Side-chain swaps in a nanobody against a Roseobacteraceae spike base protein

The starting design is a 126-residue nanobody (VHH) with no settled place on its target, so no contacts can be assigned to it. The target is a spike base protein of the RCAP_Rcc01079 family from Roseobacteraceae, and the sequence used may be a single domain of it. Every structure and outcome here comes from computation, and none from a laboratory measurement.

Target: MTPSDTTDLAEVAIGLYVETGGALEMTTVRGETRTVQVADFSILPVGVTRVHATGTTASGIHALVLT

Starting nanobody: DVQLVESGGGLVQAGGSLRVSCAASGRTFSTNAMGWFRQAPGKEREFVAAIDWSGGSTYYADSVKGRFTISRDSAKNTVYLQMNSLKPEDTAVYYCAAERVEYDSDGDILSVSNYWGQGTQVTVSS

In silico complex, binder last:
């Protein structure tokens, strides 16, 4: 997925997978926006509505959605 | 600390099936997400599948959907990856991973990383 400061994920993610670590700025399903440090190949079991471009230096971010 | 022990890798012909297992030991497993990654020679490690202990939800990379199934035995703290309809491009070292979360003094998430297993080789011949 591509981080965006203005666009929510097409579906609410119930987790994220990150290939290359760094800072990850995200808005949670509770409406809180926070920045966390993630390592390479991290699995985050977190409800997410948006991954922000400005605060995010991590890359290879994949939203995990129910299908 | 958390220890992850993979088993079940091997050589299999294309179209075949194989199941790999990951036993987790140590503290605090009831809330950790676990998953599988793989790395082929000369390629980056890639996500394969994950399972969330709290909700029982499963997630798959597009390249394996419909062919691989992740499952768990919560009584044994063991995660399985059933691999069906195997292809030569599935050849890789398969790594088990478990979520590792660190918190600051205020109780907020400070960082996220993984505990990693040693890997088990899966080789799919044509």
């Amino acid at each position: 997925m591509t981080p965006s400061d203005t666009t929510d994920l097409a579906e609410v993610a119930i987790g994220l997978y990150v290939e290359t670590g760094g800072a990850l700025e995200m808005t949670t399903v509770r409406g809180e926006t926070r920045t966390v440090q993630v390592a390479d190949f991290s699995i985050l079991p977190v409800g997410v509505t948006r991954v922000h471009a400005t605060g995010t230096t991590a890359s290879g971010i994949h939203a995990l959605v129910l299908t | 600390d958390v220890q992850l022990v993979e088993s079940g890798g091997g050589l299999v012909q294309a179209g075949g099936s194989l199941r790999v297992s990951c036993a987790a030991s140590g503290r605090t497993f009831s809330t950790n997400a676990m998953g599988w990654f793989r790395q082929a020679p000369g390629k980056e490690r890639e996500f394969v599948a994950a399972i969330d202990w709290s909700g029982g939800s499963t997630y798959y990379a597009d390249s394996v959907k419909g062919r691989f199934t992740i499952s768990r035995d919560s009584a044994k703290n063991t995660v399985y990856l059933q691999m069906n309809s195997l292809k030569p491009e599935d050849t890789a070292v398969y790594y088990c991973a478990a979520e590792r979360v660190e918190y600051d003094s205020d109780g907020d998430i400070l960082s996220v990383s993984n505990y990693w297993g040693q890997g088990t080789q899966v080789t799919v011949s044509s």

Residues are numbered sequentially along each chain, without an antibody numbering scheme, and belong to the nanobody unless assigned to the target. Each mutant is made from, and compared with, the best design so far, called the template.

The first mutant combines Y59F in CDR2 with I109N and N114S in CDR3, none of which has a known partner. The combination is predicted to be deleterious. Y59 loses its hydroxyl, I109 turns polar and N114 shrinks, but the nanobody still has no reliable placement from which to read a cause.

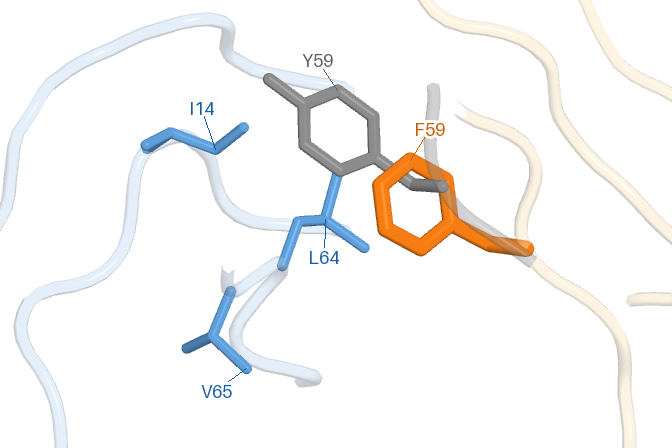
Y59F near target I14, L64 and V65, with the old side chain in gray, the new one in orange and target residues in blue. In every panel, a dashed line is a polar contact in that particular model; the text goes by what most predictions agree on, which may be fewer bonds.

The next mutant, again from the unplaced starting design, carries E99V, I109Q and S113Y in CDR3. Predicted binding is reduced. The swaps remove a charge, make a hydrophobic position polar and add a ring, without producing a defined interface.

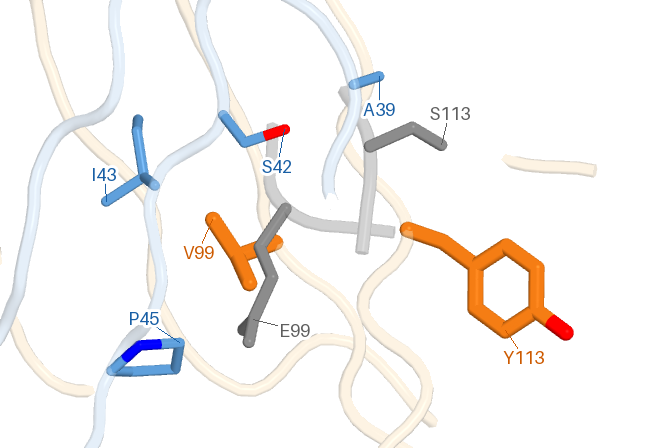
E99V and S113Y with target A39, S42, I43 and P45.

G35I in CDR1 is tried with I109S and V112I in CDR3, all without established contacts. By the model, this mutant is less likely to bind. Its position is uncertain too. Isoleucine needs far more room than glycine and might strain the fold, though that is conjecture.

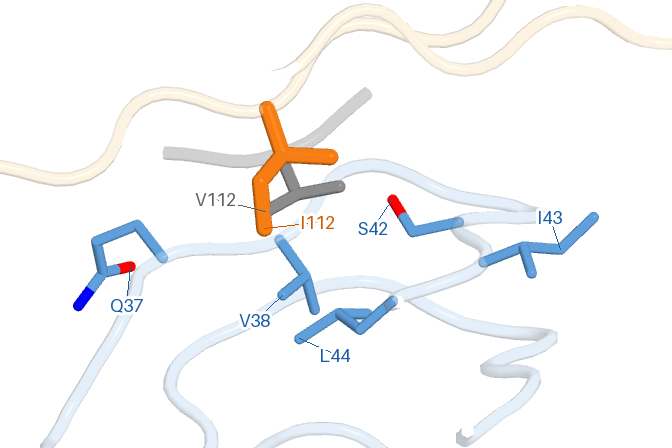
V112I with target Q37, V38, S42, I43 and L44.

Y59W enlarges the CDR2 aromatic while L110R puts a positive charge in CDR3, and neither old residue has a defined neighbor on the target. The pair is predicted to be neutral, and the template stays. With both complexes unresolved, this says little about what either position tolerates.

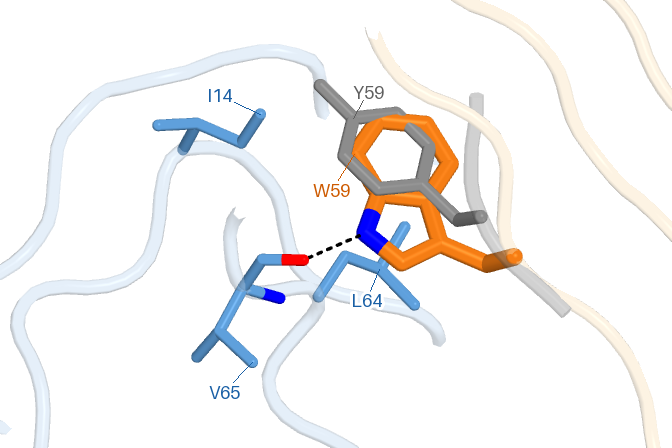
Y59W with target I14, L64 and V65.

Y59R, D108T and S111R add two arginines and remove an acid, at positions with no assignable contacts. Predicted binding is reduced. The shift toward positive charge does not anchor the nanobody anywhere in particular.

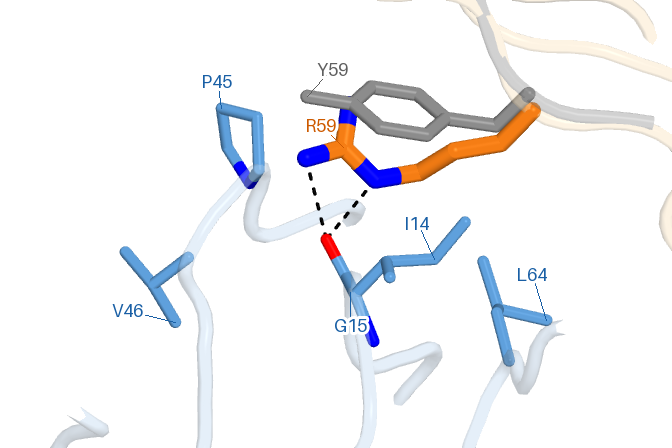
Y59R with target I14, G15, P45, V46 and L64, the old binder laid onto the new pose.

D52E lengthens an acid in CDR2, and V112Y and N114Y bring two rings into CDR3. The old residues have no known partners. These swaps are predicted to be deleterious together, and the added aromatic surface finds no dependable site.

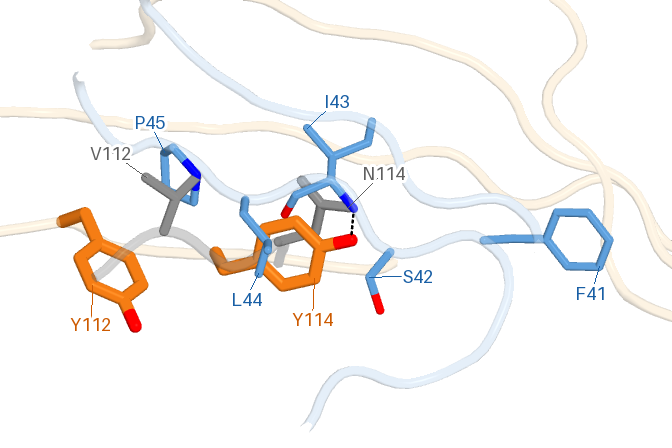
V112Y and N114Y with target F41, S42, I43, L44 and P45, the old binder laid onto the new pose.

The same two CDR3 positions, still without defined contacts, now receive V112I and N114E. The model makes this mutant less likely to bind. It gains a methylene group and a negative charge, but no trustworthy complex shows which matters.

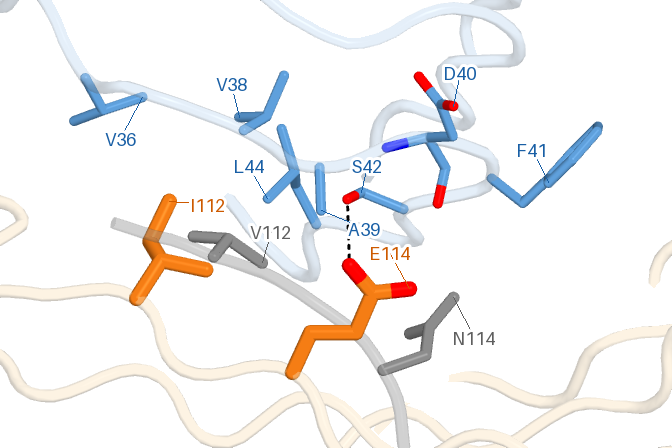
V112I and N114E with target V36, V38, A39, D40, F41, S42 and L44.

S57Y in CDR2 joins I109N and S111E in CDR3, replacing residues whose surroundings are unknown. Predicted binding is reduced, and the placement stays uncertain. Every mutant so far that makes I109 polar has fared worse, which hints at a hydrophobic role, although other swaps always accompany it.

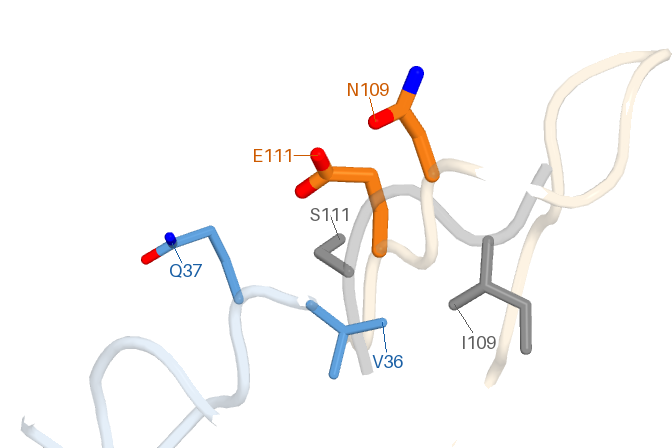
I109N and S111E with target V36 and Q37.

A33E, W53L and E99N alter one residue in each CDR, none with an identified partner. The set is predicted to be deleterious. An acid moves from CDR3 to CDR1 and CDR2 loses a large ring, but there is no interface to explain the result.

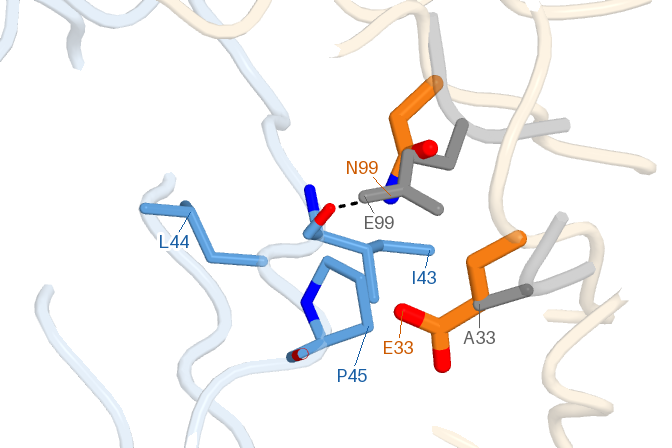
E99N and A33E with target I43, L44 and P45.

Y59L and S111W remove a ring from CDR2 and add one to CDR3, again with no prior contacts to go on. This mutant is less likely to bind, by the model. It remains unplaced, and the starting design remains the template.

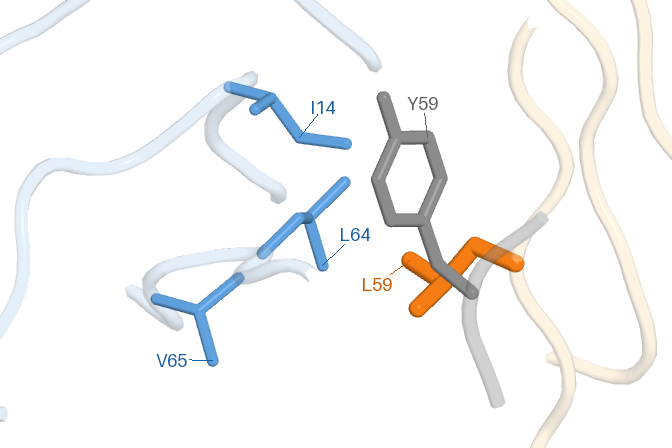
Y59L with target I14, L64 and V65.

A50H in CDR2 is combined with V101F and V112I in CDR3, enlarging three nonpolar residues that have no assigned contacts. Predicted binding is improved, and this mutant becomes the template. The nanobody now adopts a well-defined position. H50 rests against target I43, and F101 against target P45. I112 forms backbone-to-backbone hydrogen bonds with target Q37 and A39 and touches target V38, S42 and L44.

The larger side chains probably reach a mostly hydrophobic patch that the smaller ones cannot cover. Isoleucine also favors an extended backbone, which suits pairing with a target strand. V112I has already appeared in two poorer mutants, however, so it is no guarantee of improvement, and the gain belongs to the three swaps together.

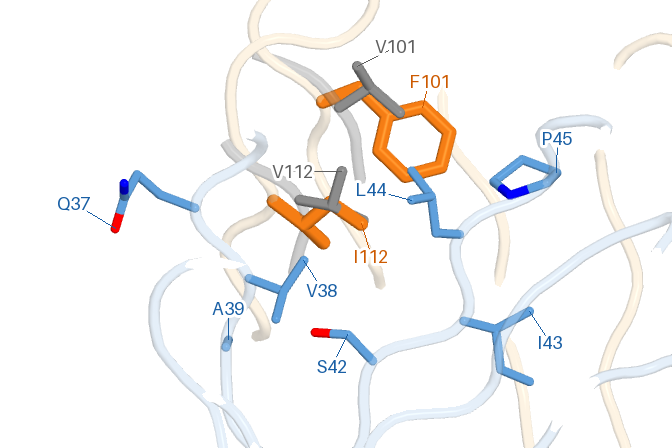
V112I and V101F with target Q37, V38, A39, S42, I43, L44 and P45.

On this template come G55R in CDR2 and D108N and L110I in CDR3. G55 makes no lasting contact. D108 lies against target R34 and forms a salt bridge with it, but also sits near the like charge of target E32. L110 pairs its backbone with that of target Q37. The swaps are predicted to be beneficial, and all three are carried forward.

R55 touches target P45 and hydrogen bonds to its backbone, and the unchanged D52 now reaches that proline too. N108 stays against target R34, giving up both the salt bridge and the repulsion, while I110 keeps the backbone pairing. A neutral amide may suit a spot flanked by opposite charges, and a beta-branched residue may steady the paired strand, but neither effect is separated from that of the new arginine.

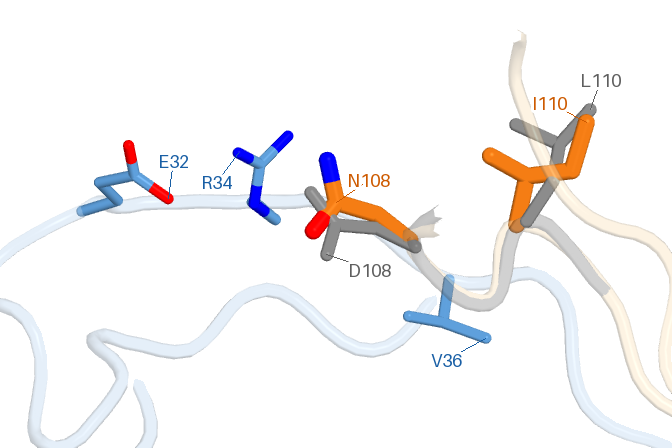
D108N and L110I with target E32, R34 and V36.

F101N, I109V and I110V each reduce a hydrophobic side chain in CDR3. In the template, F101 covers target P45, I109 lies against target L44 and P45, and I110 bonds to the backbone of target Q37. Predicted binding is sharply reduced, and the defined placement disappears. A likely reason is that two of the swaps withdraw nonpolar surface from the same proline at once.

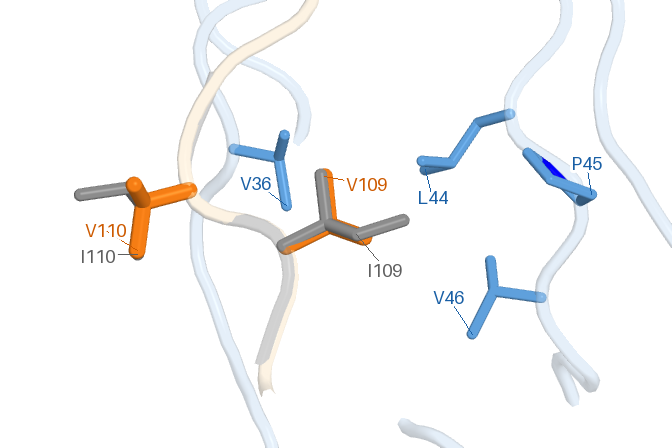
I109V and I110V with target V36, L44, P45 and V46.

Another mutant carries M34Y, E99N and I112V. M34, in CDR1, has no persistent target contact. E99 touches target I43 and hydrogen bonds to its backbone, and I112 pairs with target Q37 and A39 while touching target V38, S42 and L44. By the model, the mutant is less likely to bind.

Y34 stays clear of the target, and the hydrogen bonds from positions 99 and 112 survive. However, N99 no longer nestles against target I43, and V112 falls short of target L44. Elsewhere, F37, F47 and D52 lose their respective contacts with target Y17, I43 and P45. Hydrogen bonds apparently cannot make up for a looser side-chain fit.

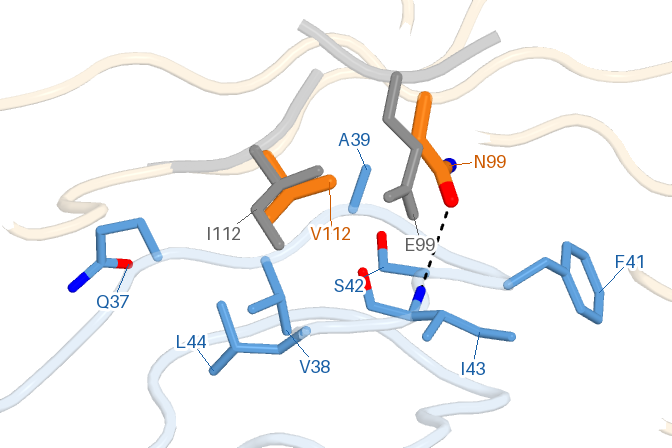
I112V and E99N with target Q37, V38, A39, F41, S42, I43 and L44.

I110L and S111W both concern target Q37, with which I110 pairs its backbone and against which S111 rests. The pair is predicted to be deleterious. L110 keeps the pairing and W111 still touches the glutamine, so the contacts do not explain the decline. Lost beta-branching and the bulk of tryptophan are both possible causes.

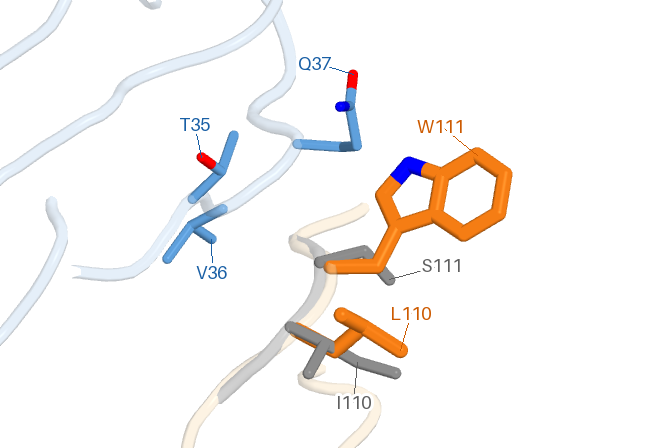
I110L and S111W with target T35, V36 and Q37.

Y59D, E99D and F101L come next. Y59 hydrogen bonds to the backbone of target I14 and lies against target I14, I43 and L64. E99 touches and hydrogen bonds to target I43, and F101 covers target P45. This mutant is far less likely to bind, by the model, and can no longer be placed reliably. Removing two rings, shortening the glutamate and setting a charge beside hydrophobic residues plausibly undermines several supports together.

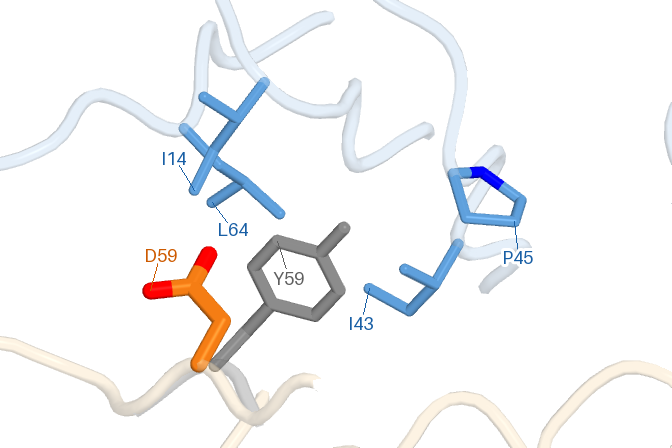
Y59D with target I14, I43, P45 and L64, the variant laid onto the earlier design's pose.

T31I changes a CDR1 residue with no lasting target contact, and D52T changes the CDR2 acid that touches target P45. Predicted binding is greatly improved, and the mutant becomes the template. I31 still makes no steady contact, and T52 stays against the proline. F47 gains target L64, while Y59 leaves target I43 and N114 loses its contact with target A39 and its hydrogen bond to the backbone of target F41.

Threonine may be the better neighbor for proline because it offers a methyl group and no charge that must shed water. The contacts alone do not account for so large a gain, though, and T31I could contribute indirectly.

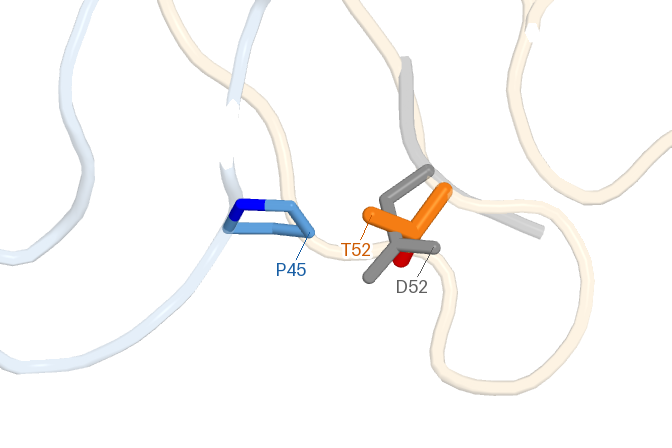
D52T with target P45.

Y59H and S111F are made on this template, where Y59 hydrogen bonds to the backbone of target I14 and touches target I14, P45 and L64, and S111 rests against target Q37. The swaps are predicted to be deleterious. H59 keeps those neighbors but loses the hydrogen bond, and F111 remains against the glutamine. The shorter ring probably cannot reach the backbone as the tyrosine hydroxyl does, although bulk at position 111 may also cost something.

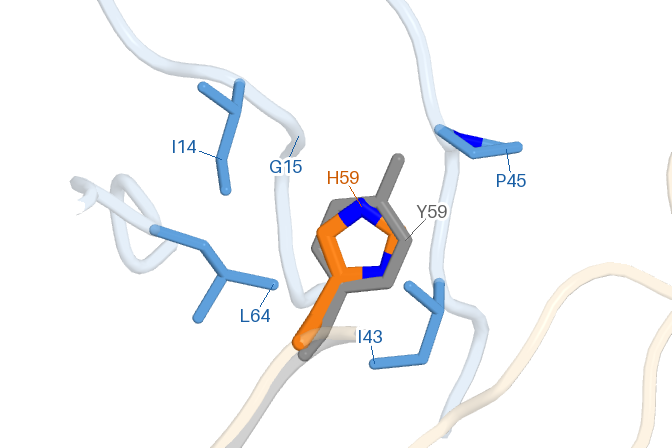
Y59H with target I14, G15, I43, P45 and L64.

The best design overall therefore carries T31I, A50H, D52T, G55R, V101F, D108N, L110I and V112I. It has a confidently modelled interface, and its predicted binding is greatly improved over the start.

Final nanobody: DVQLVESGGGLVQAGGSLRVSCAASGRTFSINAMGWFRQAPGKEREFVAHITWSRGSTYYADSVKGRFTISRDSAKNTVYLQMNSLKPEDTAVYYCAAERFEYDSDGNIISISNYWGQGTQVTVSS

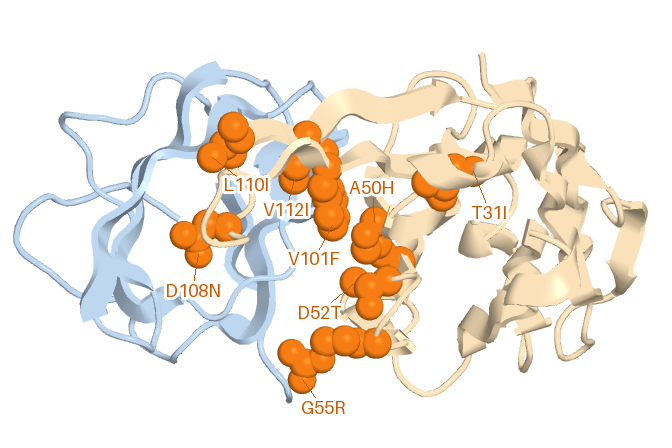
The whole final complex, with the target in pale blue, the binder in pale orange and side chains that differ from the start as orange spheres.

For this target, the predictions favor a binder that pairs with an exposed backbone and covers the hydrophobic surface beside it. I110 and I112 supply the pairing, to target Q37 and A39, and isoleucine at 112 also reaches target V38 and L44. Target P45 takes uncharged, largely nonpolar neighbors in F101, I109, T52 and Y59, while H50 and E99 meet target I43. The framework contributes aromatic cover, with F37, F47 and W116 spread over target Y17, F41, I43 and L64.

The favored polar groups mostly reach target backbone: Y59 to target I14, E99 to target I43, N114 to target D40 and K65 to target V65. Neutral N108 hydrogen bonds to target R34. R55 keeps no steady contact in the final complex, and framework E44 remains near the like charge of target E19, a possible weakness left untested.

The predictions argue against shrinking the side chains at 99, 101, 109 and 112, putting an acid or a shorter ring at 59, or placing a bulky aromatic at 111. Acids at 52 and 108 also appear dispensable. Because every mutant combines swaps, these preferences are better supported as a pattern than at any single position.